Redesigning a minibinder against a cupin barrel

A lysine on one of the target's strands stands out at this site, placing a positive charge next to a stretch of hydrophobic side chains. The target is a Cupin 2 conserved barrel domain protein from Bacteroidota, and the binder is a 64-residue minibinder that meets it with two helices.

Target sequence: MNITRLAFIVALAFTSQFAFSQTQKNNKMNLKDLHKDSIGVQTNMMFPATDGKVISLQIFKGSQLKEHITKVSALLICVKGNAVYEDEKGIKANLFSGDFVKIEPNVKHWVDGIEDSNLLLIK

Starting binder: SNLSPEEKEERRKDKREEYNALMKAAMLMRQAGKDKTSLYKGIMMMVMSLKAQMAADAAEAANQ

All structures and outcomes here are computational predictions, and none was measured by experiment. Each trial alters the baseline, meaning the best design so far, and is compared with it.

1. What does K15T do in the binder's first helix? Predicted affinity rises sharply, and this design becomes the baseline. Lys15 has no steady partner, whereas Thr15 just reaches target Met29. Binder Glu18 and Leu50 also come to rest against Met29, and binder Gln53 against target Lys28, although binder Ser38 gives up some hydrogen bonding. Removing a long, positive side chain may let this target loop settle closer.

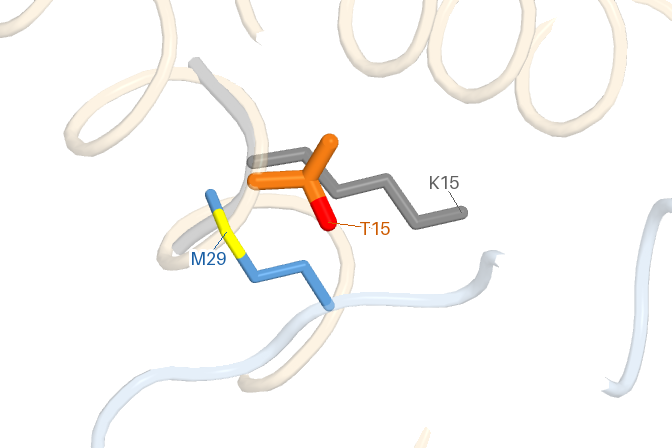
K15T beside target Met29, with the old side chain in gray, the new one in orange and the target's residues in blue. These views use one predicted model apiece and draw its polar contacts as dashes; some don't hold up in repeat predictions, and the text doesn't count them.

2. Does reversing a charge with E9K matter? Predicted affinity is about the same, so the baseline stays. Neither glutamate nor lysine at this first-helix position makes lasting contact with the target, which probably explains the indifference.

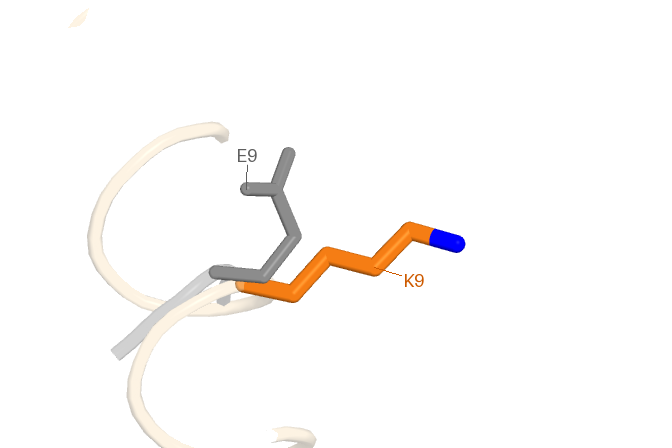
E9K, with no target residue near enough to be drawn.

3. How does K24R fare? There is no clear predicted change, and it is not kept. Like the lysine, arginine in the first helix lies against target Phe100 and hydrogen-bonds to the backbone of target Gly98. Some polar contacts shift elsewhere, but either long, positive side chain seems able to do this job.

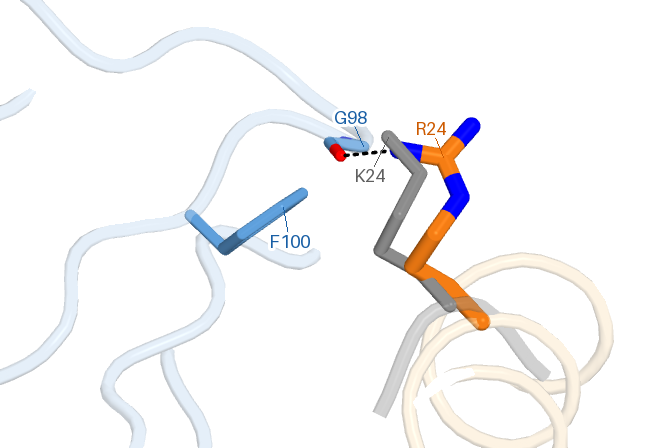
K24R with target Gly98 and Phe100.

4. What about S49N, in the second helix? Predicted affinity holds level, and the baseline stands. Ser49 only grazes target Asn27, and asparagine grazes both Asn27 and Gln24. Such light contact appears to count for little.

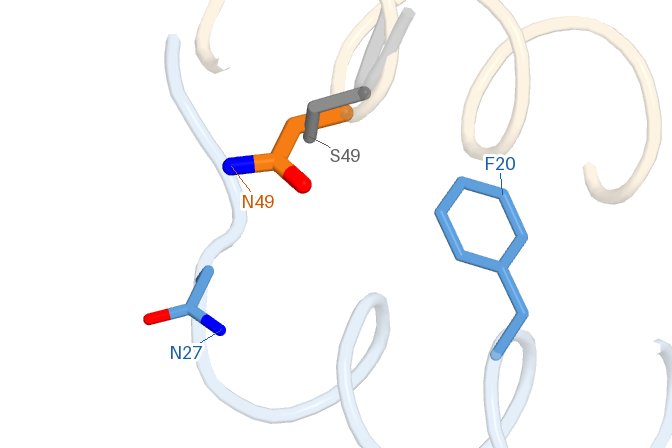
S49N with target Phe20 and Asn27.

5. What follows from T37N, in the loop between the binder's helices? The result is a predicted loss, so Thr37 stays. Asparagine sits more fully against target Asp51 than threonine does, and binder Ser38 regains hydrogen bonds to target Thr50 and Asp51. Binder Glu18 loses its contact with target Met29, but the contacts do not clearly explain the decline.

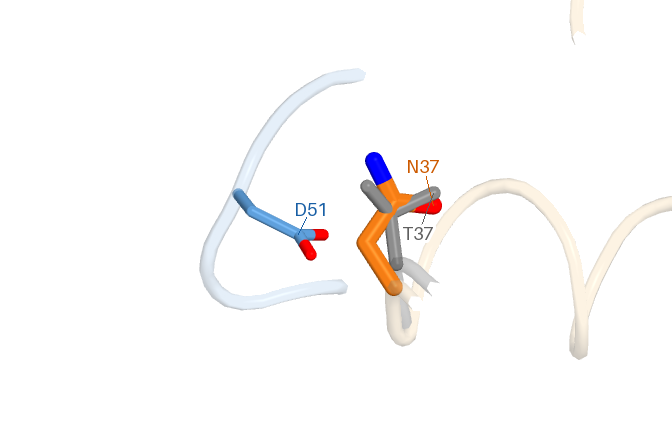
T37N near target Asp51, with the old binder laid onto the new pose.

6. What happens with E18R+S38L, a replacement in each helix? Predicted affinity falls steeply, and the pair is dropped. In the baseline, Glu18 nestles among target Met29, Asn30, Leu31 and Val79 and hydrogen-bonds to the Leu31 backbone, while Ser38 bonds to target Thr50 and Asp51. The variant cannot be placed reliably on the target. Arginine cannot accept a hydrogen bond as glutamate does, and leucine lacks serine's hydroxyl, so either could be responsible.

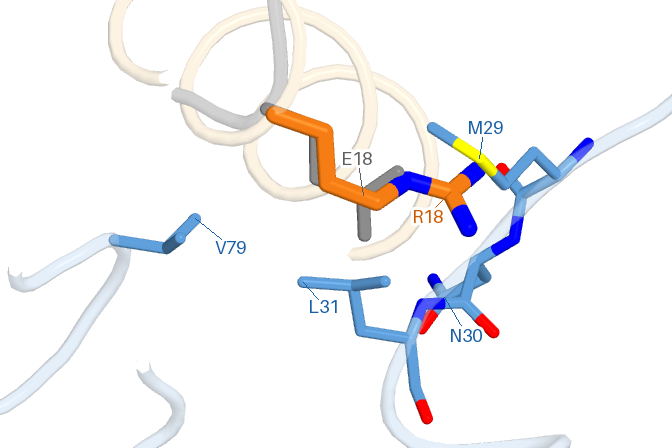
E18R laid onto the earlier design's pose, with target Met29, Asn30, Leu31 and Val79.

7. How does the first helix take R11D+A21S? A large predicted loss rules the pair out. Arg11 forms a salt bridge with target Asp33, and Ala21 touches target Val79. No dependable complex emerges for the variant. Aspartate would plausibly repel Asp33, and serine would bring a hydroxyl to a nonpolar contact, but their effects cannot be separated.

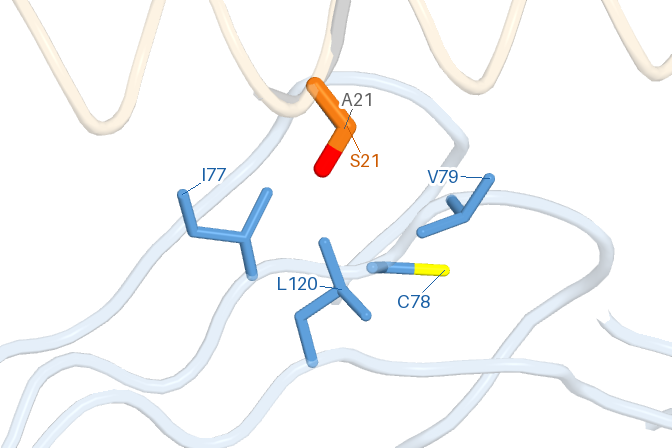
A21S laid onto the earlier design's pose, with target Ile77, Cys78, Val79 and Leu120.

8. What does an aromatic ring do in K24Y? Predicted affinity falls, and Lys24 remains. Tyrosine still lies against target Phe100 but loses the hydrogen bond to the target's Gly98 backbone. Arginine keeps that bond and holds level with the same shifts elsewhere, so the missing bond is a likely cause.

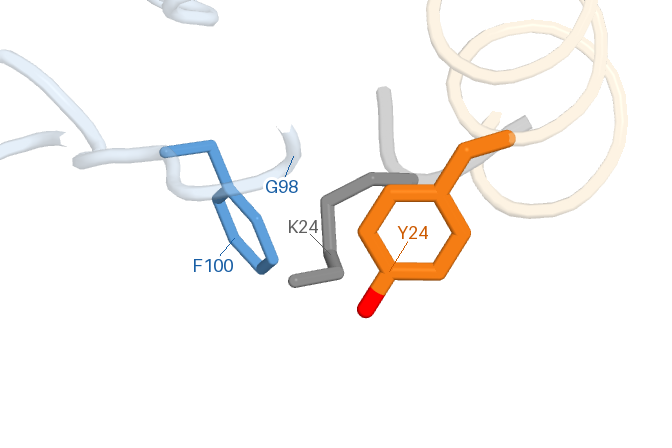
K24Y with target Gly98 and Phe100.

9. Where does K24M+L28E lead? It brings a steep predicted loss and is discarded. Both first-helix residues normally rest on target Phe100, with Leu28 also covering target Leu75. The variant's position is uncertain, but methionine cannot supply lysine's hydrogen bond, and glutamate would put a charge on a hydrophobic patch. Either or both may matter.

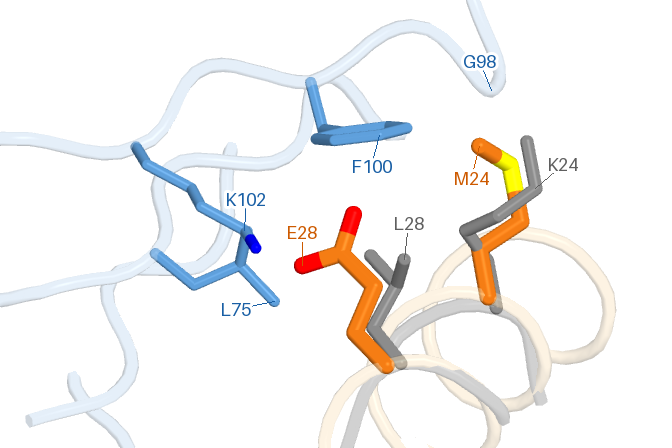
K24M+L28E laid onto the earlier design's pose, with target Leu75, Gly98, Phe100 and Lys102.

10. What comes of R11K+D14N? Predicted affinity drops, leaving the baseline in place. Lys11 keeps the salt bridge to target Asp33 but not arginine's packing against target Asn30. Asn14 hydrogen-bonds to target Asn30 and Lys80, yet being neutral it loses aspartate's salt bridges to Lys32 and Lys80. Contacts with target Met29 also disappear. The missing charge is a plausible cause, though it is not tested alone.

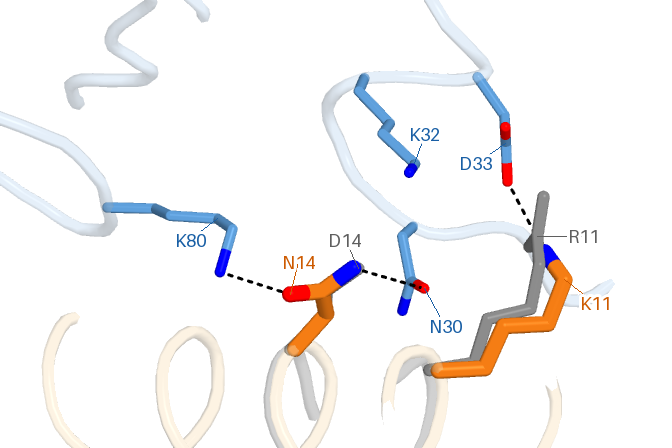
R11K+D14N with target Asn30, Lys32, Asp33 and Lys80.

11. How do the two rings of K24F+L39Y fare? Predicted affinity falls a long way, and neither is kept. Leu39, early in the second helix, fits among target Phe47, Ala49, Gly52, Lys53 and Ile122. The variant has no trustworthy binding arrangement. Tyrosine may be too bulky for that niche, while Phe24 could not hydrogen-bond to target Gly98 as lysine does.

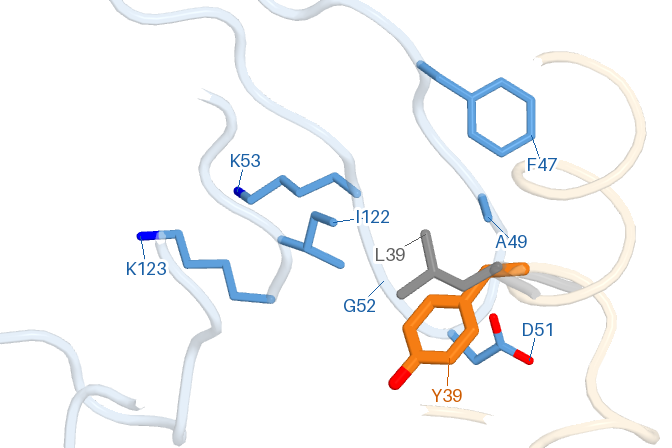
L39Y laid onto the earlier design's pose, with target Phe47, Ala49, Gly52, Lys53 and Ile122 among the residues drawn.

12. What is the effect of T37Y+L39A? The predicted loss is large, so the baseline holds. With no reliable model of the variant complex, the reasons are inferred. Alanine would leave much of the Leu39 niche empty, and tyrosine would add bulk where Thr37 only brushes target Asp51.

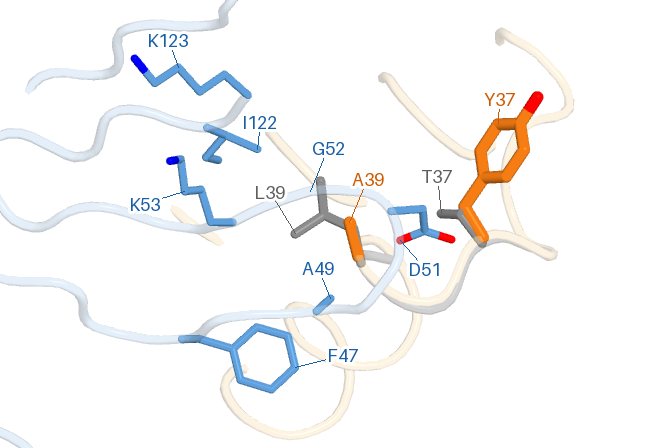
T37Y+L39A laid onto the earlier design's pose, with target residues including Phe47, Ala49, Asp51 and Ile122.

13. What about D14V+L39K? Predicted affinity plunges, and the pair is set aside. The variant finds no convincing placement. Valine would forfeit the salt bridges from Asp14 to target Lys32 and Lys80, and Lys39 would carry a charge into a largely nonpolar niche beside target Lys53. Each is a plausible mismatch.

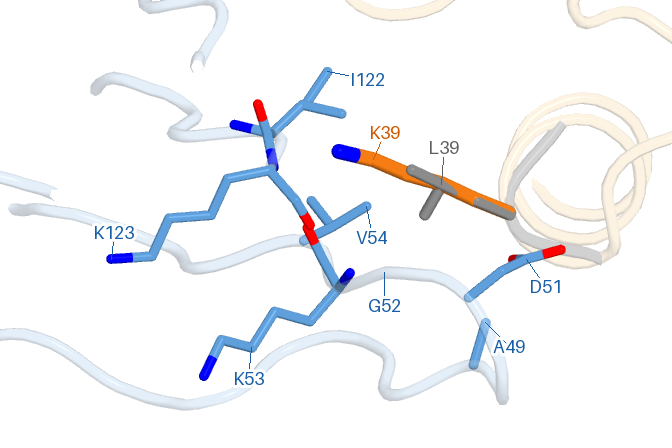
L39K laid onto the earlier design's pose, with target residues including Ala49, Lys53, Val54 and Ile122.

14. How does the second helix respond to L39I+L50Q? It suffers a large predicted loss, and both leucines stay. The variant's contacts cannot be read with confidence. Isoleucine branches closer to the backbone and may fit the niche differently, while glutamine would make the contact between Leu50 and target Met29 more polar. Neither can be blamed alone.

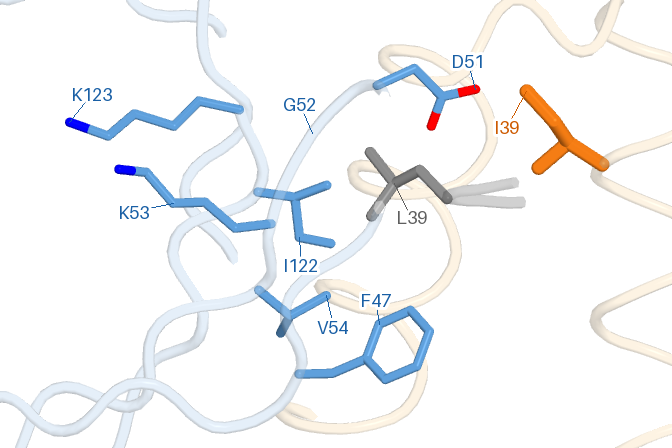
L39I laid onto the earlier design's pose, with target residues including Phe47, Gly52, Lys53, Val54 and Ile122.

15. What does E17D+A21V change in the first helix? Predicted affinity is essentially unchanged, and the pair is not adopted. The shorter Asp17 loses glutamate's salt bridge to target Lys80 and only skims target Val79 and Ser97. Val21 keeps alanine's contact with Val79 and adds target Ile77. The effects may cancel, or both may be small.

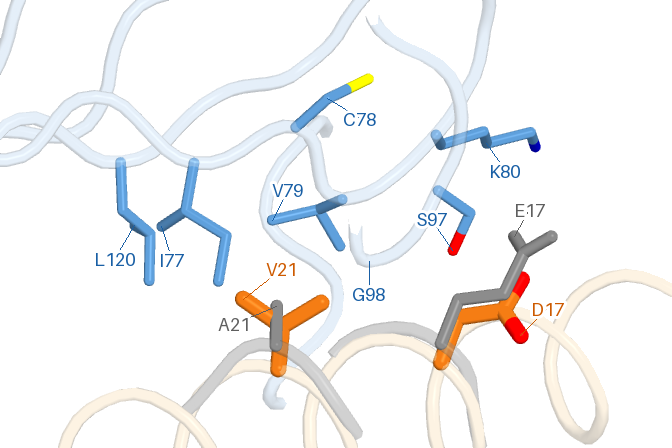
E17D+A21V with target residues including Ile77, Val79, Lys80 and Ser97.

16. And what does E17L do? It gives a predicted gain and joins K15T in the baseline. Glu17 touches target Val79 and pairs with the charge of target Lys80, whereas leucine simply lies against Lys80. A lysine has a long hydrocarbon stem, and covering it may be worth more than another salt bridge when binder Glu10 and Asp14 already offer negative charges.

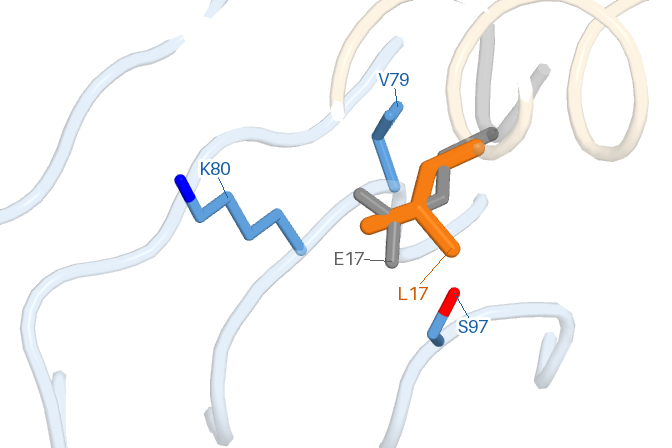
E17L with target Val79, Lys80 and Ser97.

17. What results from R11G+G42R? Predicted affinity falls heavily, and the baseline is retained. No credible complex is obtained. Glycine would remove the salt bridge from Arg11 to target Asp33 and could loosen the first helix. In the second helix, arginine may crowd target Phe47, which Gly42 only just meets.

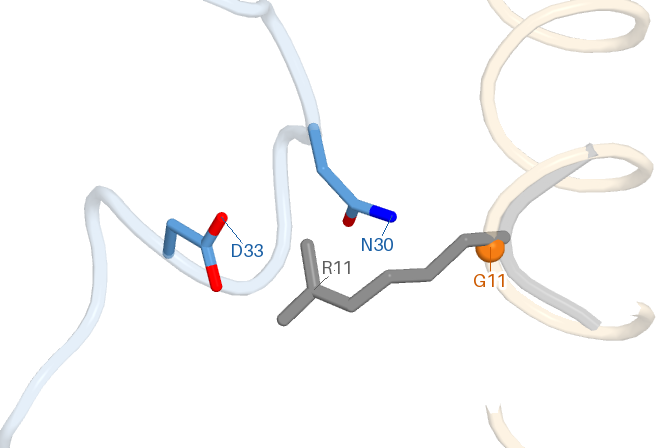
R11G laid onto the earlier design's pose, with target Asn30 and Asp33.

18. How does L50Y fare by itself? The predicted loss is large, and Leu50 is kept. Leucine rests against target Met29, while the tyrosine variant has no well-defined position on the target. The larger, rigid ring and its hydroxyl may not fit beside this loop. A preference for a moderate, nonpolar side chain would also agree with the trial containing L50Q.

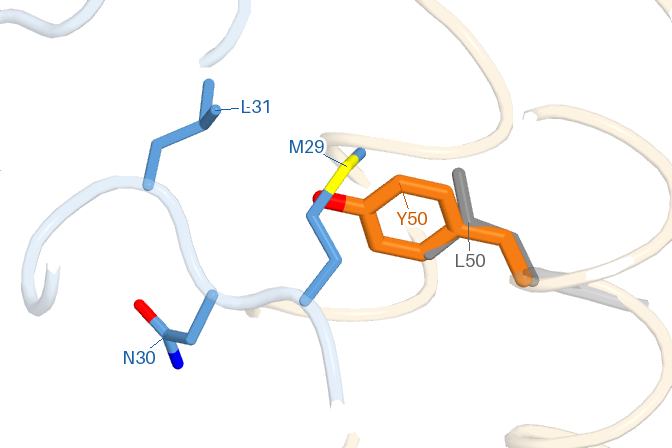
L50Y laid onto the earlier design's pose, with target Met29, Asn30 and Leu31.

19. What happens when L22F+I43V enlarges one side chain and trims another? Predicted affinity rises, and both enter the baseline. In the first helix, Phe22 keeps leucine's contact with target Leu120 and also reaches target Met46. In the second, Ile43 sits against target Val54 and Ile122, whereas Val43 only brushes Phe47 and Val54. Target Asn30 gains hydrogen bonds from binder Arg11, Thr15 and Glu18 and loses that from Asp14, and binder Leu50 leaves target Met29. The ring may cover the hydrophobic surface better, but the credit belongs to the pair.

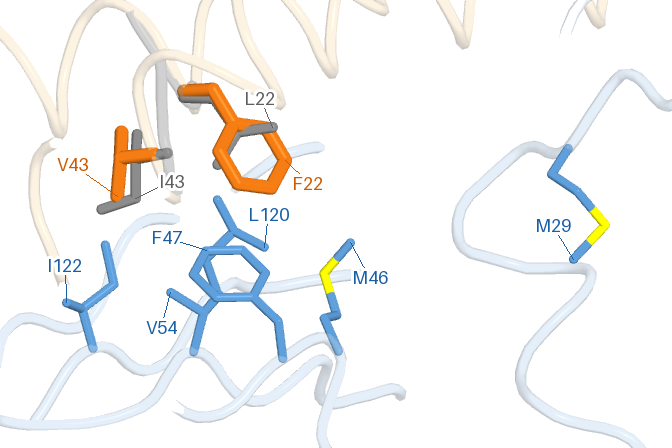
L22F+I43V with target Met29, Met46, Phe47, Val54, Leu120 and Ile122.

The best design overall carries K15T+E17L+L22F+I43V. It shows a large predicted gain over the start, and its interface is modelled with confidence.

Final binder: SNLSPEEKEERRKDTRLEYNAFMKAAMLMRQAGKDKTSLYKGVMMMVMSLKAQMAADAAEAANQ

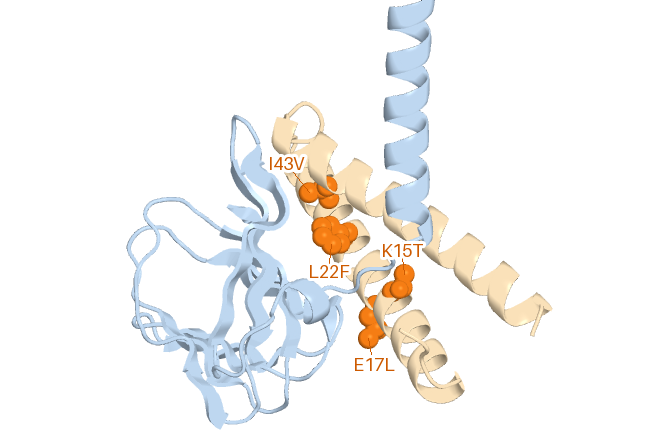
The final complex, with the target in pale blue, the binder in pale orange and the side chains that differ from the start as orange spheres.

What does this target want from a binder? On its strands, the predictions favor fitted nonpolar side chains: binder Leu39 in the niche by target Ala49 and Ile122, Phe22 on target Met46 and Leu120, and Leu28 on target Leu75 and Phe100. Binder Met46, never varied, covers target Met46 and Phe47. Position 21 suits a small nonpolar residue, and position 24 suits lysine or arginine better than tyrosine, although the final model retains only its Phe100 contact.

Around the target's Asn30 and Lys80, the predictions favor matched charges and hydrogen bonds: binder Arg11 for Asp33, Glu10 and Asp14 for Lys80, Glu18 for the Leu31 backbone, and a short Thr15 beside Asn30, with Leu17 lying along Lys80. They disfavor tyrosine at binder position 50 and asparagine at 37. Replacing Leu39, putting a charge at 28, or removing the charges at 11, 14 and 18 also looks best avoided, though that evidence comes only from paired replacements.